# Fitting a minibinder to a LAGLIDADG endonuclease surface

The surface covered by this binder was a stretch of helices and loops, with hydrophobic side chains lying among charged ones. It belonged to a homing endonuclease LAGLIDADG domain-containing protein from a Chloroflexota bacterium, and our sequence may represent just one domain.

The target: MTIAVSGTHPHVALRRVAPDPVQFQVILGSLLGDARLVGRPHLRRMRIAHRATRRDYVWWKYDRLAMFVMDPPMEHDGLMAFETVPHPIFDDLARLFRGAGGMGHARRDAIAKLVRPLGLAVWLADVERLELRAREFSPEQREVALAS

The starting minibinder, 94 residues long: MEDELIRIVREGLRRGKDPEEIAKEVLEKLGMTPDDEEYEAAYEALKYAIEKIKRKGYKSSPERKIRNLIKWILRRARRRHGRVPSSLEDYLEL

A model of the two together, with the target as the first chain:
Amino acid sequence: MTIAVSGTHPHVALRRVAPDPVQFQVILGSLLGDARLVGRPHLRRMRIAHRATRRDYVWWKYDRLAMFVMDPPMEHDGLMAFETVPHPIFDDLARLFRGAGGMGHARRDAIAKLVRPLGLAVWLADVERLELRAREFSPEQREVALAS
Amino acid sequence: MEDELIRIVREGLRRGKDPEEIAKEVLEKLGMTPDDEEYEAAYEALKYAIEKIKRKGYKSSPERKIRNLIKWILRRARRRHGRVPSSLEDYLEL
């Protein structure tokens, strides 16, 4: 399926522009959580979907991704979702997340080197564990959560 | 500066200007020229966003998408001297 539209779609020009560090962490954290890569090689994009009760969170992600998203989130059947434009970085990430033979060790090591606090926060928020009130955690509980 | 740029988009849409004209006006105000590496990408993104808003009517606020694009362009302009990532390995240094 082609995303390209008659001459006005920006994804061709965007291929040369890399996400900034904030955008990269939102992307990485989302893929660790609930986002999915969709599309064929060279036309890969990321789909973000969350329950509609979390629409502010969906919009928060949308806002951070700036020019890498075009159409606003849309609500269907209790889910609110949007997709990024196609971009080469999603081919790179597809390779990172799928790894040869699906091996967790190499994938985990590479991902751990890339993750920063923002990416971790997005990952935890996606799986709804960040709905926990952080100030209610003891230092010991916080360490256990971060170690996992 | 953001408010002024949003005003340019809002007024252009109200006056029925072409999205191409509005996008160029915004980029000119930002001091960008076709010589800039990211000019084409910024132009196409602005044009596309403005075109989509124009096509869906003016009742929906045009501000959110355009504001996000303007913020992104401003951040990029301030980082012209910084290294631009070209592969996943480049993000290890950020």

Structures and effects on binding were all computed, and none was measured. The binder met the target mainly through its third, fourth and fifth helices. Each variant was made from the parent sequence, meaning the best design up to that point, and compared with it.

## 1. A45N and L69Q

With A45N and L69Q, predicted binding was essentially unchanged. The binder's Ala45, in helix 3, and Leu69, in helix 4, both rested against the target's Met67, and so did the amides that replaced them. That contact apparently tolerated neutral polar side chains. We kept the parent sequence.

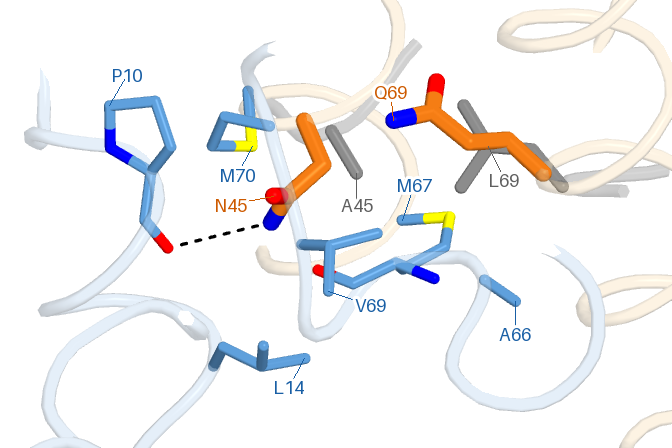
A45N and L69Q near the target's Met67, with old side chains gray, new ones orange and target residues blue. These views use one predicted model apiece and draw its polar contacts as dashes; a bond that most other predictions lack is treated as absent in the text.

## 2. E89L and L92A

The predicted effect of E89L and L92A was strongly negative. In helix 5, Glu89 had no lasting partner, while Leu92 lay against the target's Lys113 and Leu114 and made a backbone hydrogen bond to its Arg116. Alanine may have been too short to cover that patch, but the variant could not be placed reliably, so the cause stayed open.

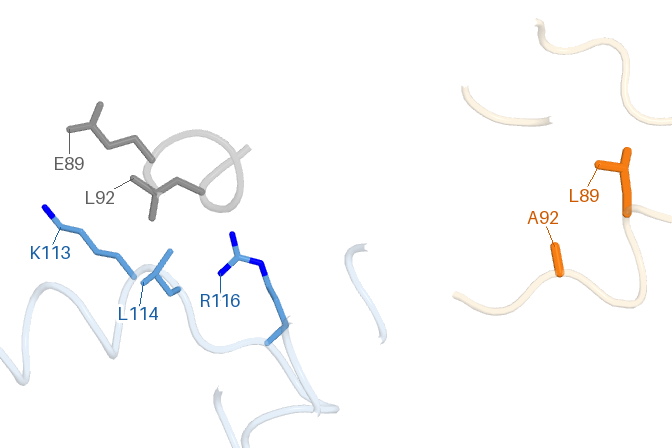
L92A and E89L overlaid on the earlier pose, near the target's Lys113, Leu114 and Arg116.

## 3. N68Y and Y91F

Together, N68Y and Y91F lowered predicted affinity. The binder's Asn68, in helix 4, had hydrogen-bonded to the target's Asp63. Its Tyr91, in helix 5, had bonded to the backbone of target Pro19 while nestling against Phe24 and Ile89. Phenylalanine lacks the hydroxyl, and tyrosine is much bulkier than asparagine, so either bond could have suffered. The new pose was too uncertain to tell.

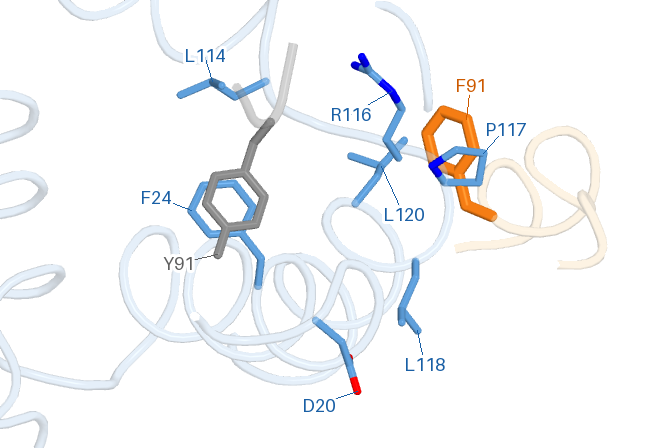
Y91F overlaid on the earlier pose, with the target's Asp20, Phe24 and Leu114.

## 4. A41Y and R76K

A41Y with R76K was computed to be unfavorable. Ala41, in helix 3, had fitted against the target's Ala13 and Leu14, perhaps leaving no room for a ring. Arg76, in helix 4, had donated a hydrogen bond to the backbone of target Ala18, which the shorter lysine might miss. No dependable pose emerged to test either idea.

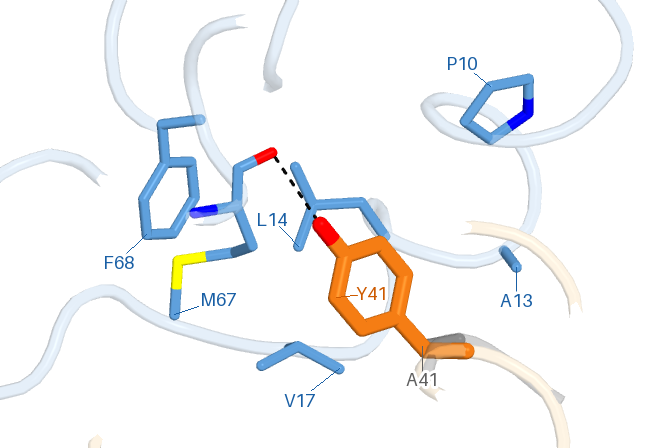
A41Y beside the target's Ala13, Leu14 and Val17.

## 5. K24E and E44A

K24E and E44A left predicted binding about where it was. Binder position 24, in helix 2, had no stable target contact with either charge. In helix 3, Glu44 had touched the target's Pro10 and Ala13, and alanine retained Pro10. The carboxylate seemed dispensable beside these nonpolar residues, but neither change was adopted here.

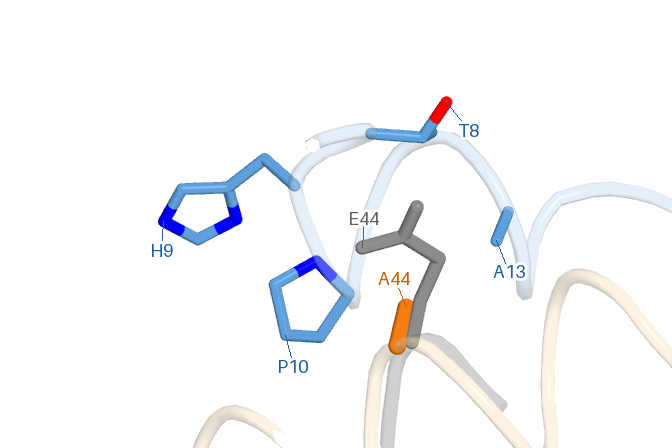
E44A near the target's Pro10 and Ala13.

## 6. K65R and L92N

For K65R and L92N, the predicted effect was neutral. Lys65, in helix 4, had hydrogen-bonded to the backbone of the target's Ala66 and Val69 and leaned on Met70; arginine kept the Val69 and Met70 contacts. The binder's Asn92 lost target Leu114 but held Lys113 and the backbone bond to Arg116. Leucine was evidently not required there. The parent sequence stood.

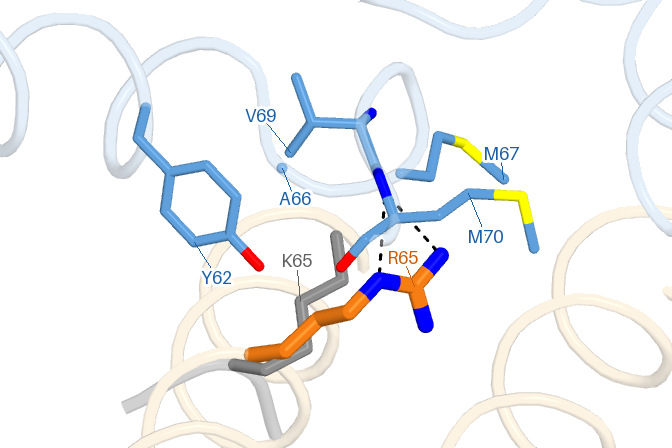
K65R with the target's Ala66, Val69 and Met70.

## 7. R64K and Y91A

Predicted binding was sharply reduced by R64K and Y91A. The binder's Arg64, in helix 4, had lain against the target's Trp59 and formed a salt bridge with Asp63. Lysine keeps the charge but lacks the flat guanidinium group, while alanine at binder position 91 removes both ring and hydroxyl. Either loss could have mattered, and the model found no convincing pose.

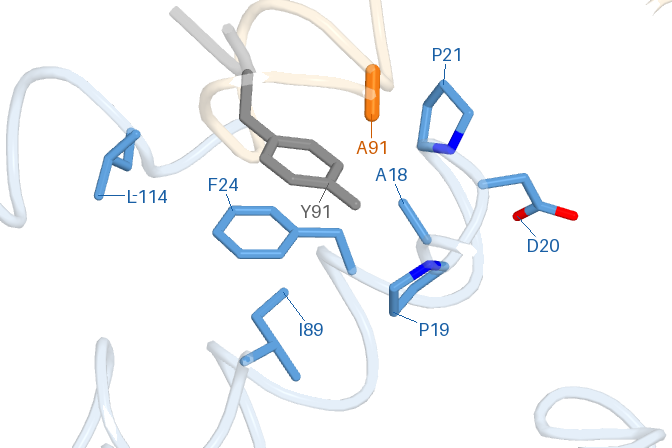
Y91A overlaid on the earlier pose, near the target's Pro19, Phe24 and Ile89.

## 8. R64K and R76Y

Pairing R64K with R76Y also gave much lower predicted affinity. Tyrosine at binder position 76 may have been unable to reproduce arginine's bond to the target's Ala18 backbone, though the binding geometry was unresolved. Lysine at binder position 64 had now appeared in successive setbacks, but never alone.

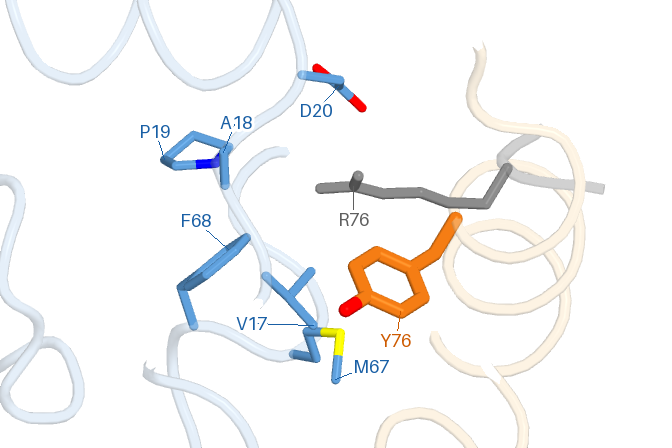
R76Y overlaid on the earlier pose, beside the target's Val17, Ala18 and Pro19.

## 9. L69E and R75K

The combination of L69E and R75K was computed to be highly unfavorable, with no trustworthy pose. Glutamine had been tolerated at binder position 69, so glutamate's charge beside the target's Met67 was a plausible cost. Further along helix 4, lysine might also have weakened the salt bridge that Arg75 made with target Asp20.

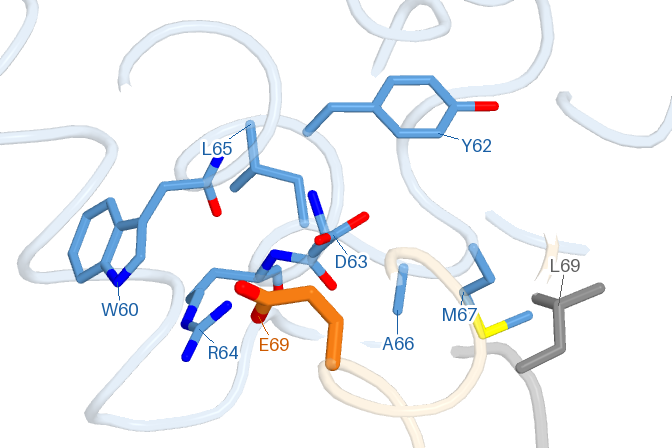
L69E overlaid on the earlier pose, near the target's Asp63, Ala66 and Met67.

## 10. L69K and R76E

L69K and R76E had a large negative predicted effect. Again a charge replaced the leucine facing the target's Met67, and glutamate at binder position 76 could not donate a hydrogen bond to target Ala18. Burying either charge at binder position 69 may be costly, although this remained an inference without a settled pose.

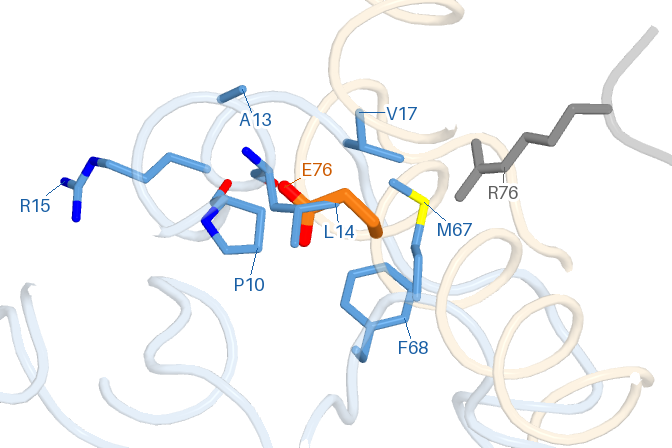
R76E overlaid on the earlier pose, with the target's Leu14, Val17 and Met67.

## 11. R76I and L94R

Predicted affinity fell steeply with R76I and L94R. Isoleucine has no side-chain donor for the target's Ala18 backbone, and arginine put a charge where the binder's terminal Leu94 had met target Pro21. The complex could not be modelled with confidence. Every replacement of binder Arg76 had accompanied a decline, always alongside another change.

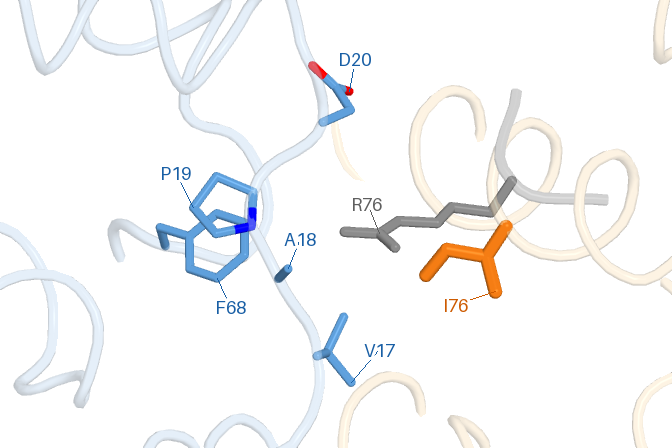
R76I near the target's Val17, Ala18 and Pro19.

## 12. A45T and S61F

With A45T and S61F, predicted binding was greatly improved. Thr45 stayed against the target's Met67. Ser61, in helix 4, had made no sustained contact, whereas phenylalanine reached the target's Trp59, Tyr62 and Pro72. This added hydrophobic packing was the likelier explanation, although threonine may have contributed. The gain came despite losing the salt bridge from binder Lys52 to target Asp71. This variant became the parent sequence.

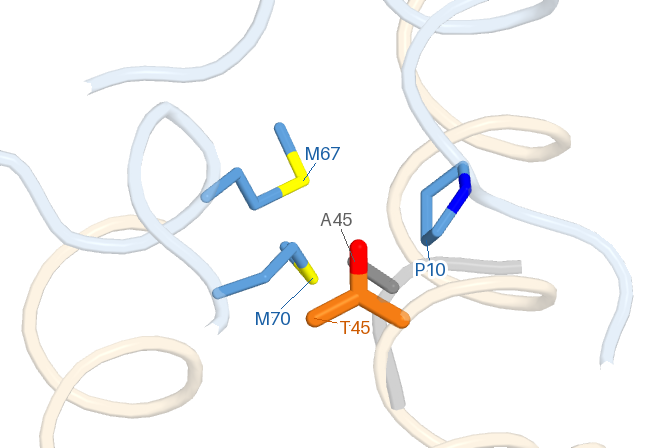
A45T with the target's Pro10, Met67 and Met70.

## 13. F61Y and Y91L

F61Y and Y91L were computed to be strongly unfavorable. The binder's Tyr61 kept target Pro72 but lost Trp59 and Tyr62. Leu91 held none of the former tyrosine's contacts, and neighboring Leu92 lost its hold on the target's Lys113 and Arg116. Helix 5 appeared to have loosened, suggesting that Tyr91 helped seat it.

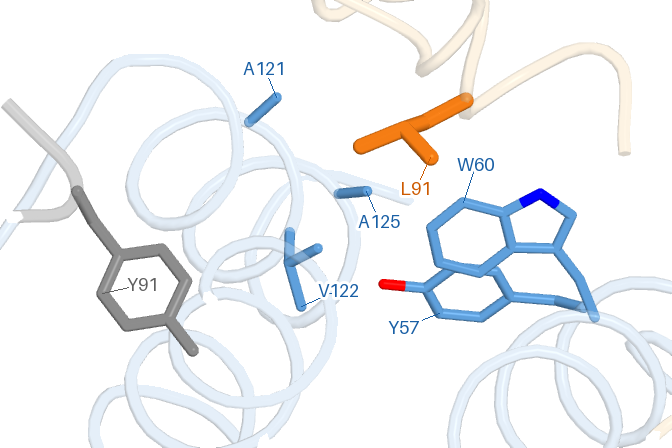
Y91L with the old binder overlaid on the new pose, near the target's Tyr57, Trp60 and Val122.

## 14. R55N and R64H

R55N and R64H made no clear difference to predicted affinity. Binder position 55, in helix 3, stayed out of steady contact. His64 still lay on the target's Trp59 and offered Asp63 a hydrogen bond in place of the salt bridge. Set beside the lysine variants, this suggested that a flat hydrogen-bond donor mattered more than charge. We retained the parent sequence.

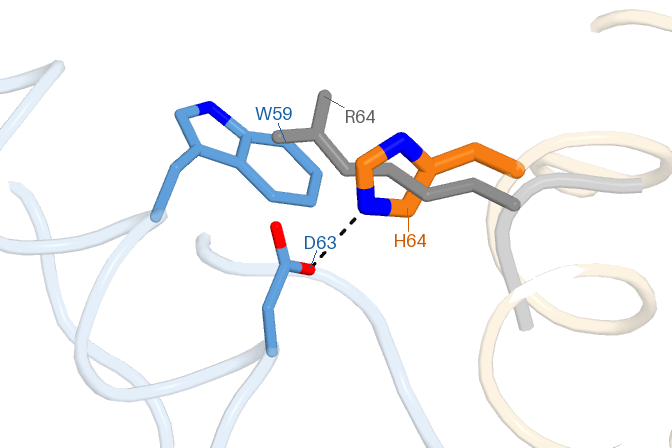
R64H beside the target's Trp59 and Asp63.

## 15. E37I and N68L

After E37I and N68L, predicted binding was reduced. Binder position 37, in a loop, only grazed the target's Arg16 before and after. Leu68 added contact with target Tyr62 and still touched Asp63 and Ala66, but gave up asparagine's hydrogen bond to Asp63. A nonpolar group against that carboxylate probably made a poor trade.

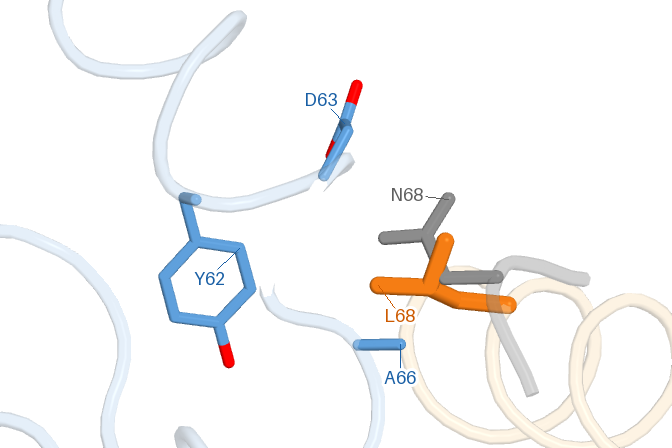
N68L with the target's Tyr62, Asp63 and Ala66.

## 16. K65D and R75E

The charge reversals K65D and R75E lowered predicted affinity substantially. The binder's Asp65 hydrogen-bonded to target Tyr62 but abandoned the backbone of Ala66 and Val69. Glu75 scarcely reached the target's Asp20, which it would tend to repel. Binder Ala41 also lost its contacts with target Ala13 and Leu14, so the disturbance extended to helix 3.

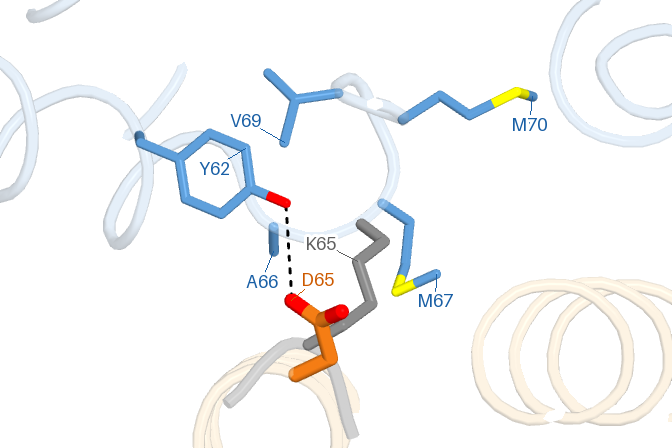
K65D near the target's Tyr62, Ala66 and Val69.

## 17. E37Y and F61I

The predicted effect of E37Y and F61I was positive. Tyr37 brushed the target's Val17 as well as Arg16. Ile61 settled against target Met70, in place of phenylalanine's contacts with Trp59, Tyr62 and Pro72. The contacts did not readily explain the gain, but binder position 61 evidently did not need a ring. Both changes entered the parent sequence.

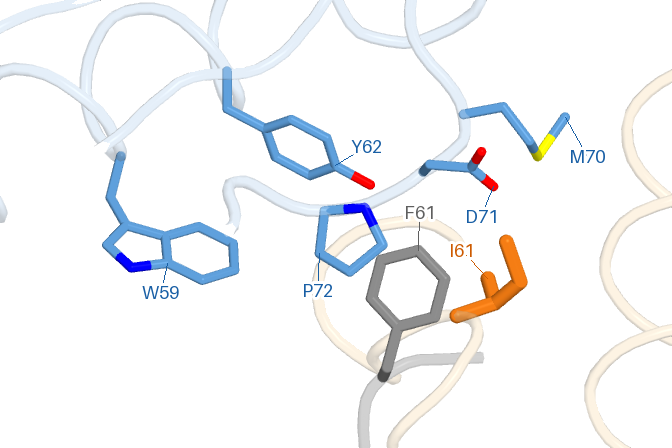
F61I among the target's Trp59, Tyr62, Met70 and Pro72.

## 18. E44A and L92K

E44A and L92K gave higher predicted affinity. Ala44 kept target Pro10 while shedding Thr8 and Ala13. Lys92 preserved leucine's contacts with the target's Lys113, Leu114 and Arg116, its long hydrocarbon stem presumably standing in for leucine. E44A had earlier been part of a neutral pair, which hinted at the lysine, but the background had since changed. Both were carried forward.

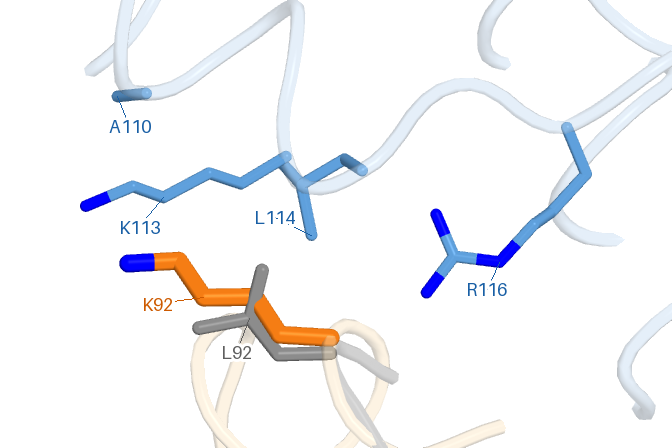
L92K with the target's Ala110, Lys113, Leu114 and Arg116.

## What the target wanted from a binder

That last variant was the best overall, with a confidently modelled interface and far better predicted binding than the start. It carried E37Y, E44A, A45T, S61I and L92K.

The final sequence: MEDELIRIVREGLRRGKDPEEIAKEVLEKLGMTPDDYEYEAAYATLKYAIEKIKRKGYKSIPERKIRNLIKWILRRARRRHGRVPSSLEDYKEL

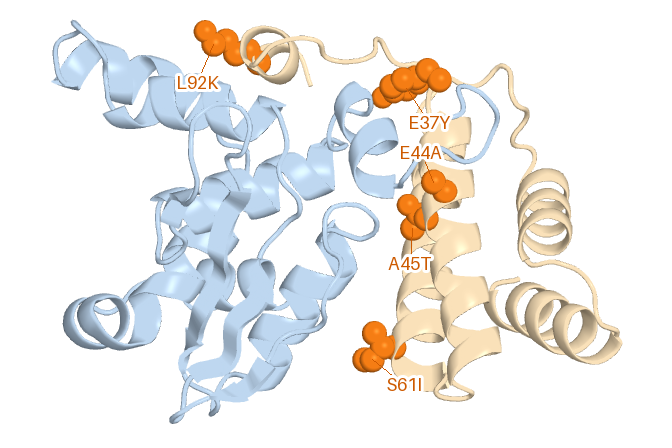
The final complex, target pale blue and binder pale orange, with side chains that differ from the start as orange spheres.

Since changes came in pairs, the lessons for single positions remained inferences. In helix 3, the predictions favored small residues at binder positions 41, 44 and 45, facing the target's Pro10, Ala13, Leu14 and Met67. In the preceding loop, Tyr37 ended up against target Val17.

In helix 4, they favored a hydrophobic residue at position 61, where isoleucine finally lay against the target's Trp59 and Pro72. Target Asp63 was best served by arginine or histidine at binder position 64 and asparagine at 68. Binder position 69 suited an uncharged residue, while 65 and 75 suited basic ones, reaching the target's backbone and Asp20 respectively. Binder Arg76 was best left alone, although its bond to target Ala18 was absent from the final model.

In helix 5, the predictions favored tyrosine at 91, for both ring and hydroxyl, and a side chain longer than alanine at 92. Binder Leu88, against the target's Phe24, Ile89 and Leu96, and Trp72 in helix 4, against its Val17 and Met67, also carried the interface but were never varied.

The binder changes that the predictions argued against were bulk at 41, lysine at 64, acids at 65 and 75, large hydrophobic groups at 68, either charge at 69, and any of the tested replacements for Arg76 or Tyr91.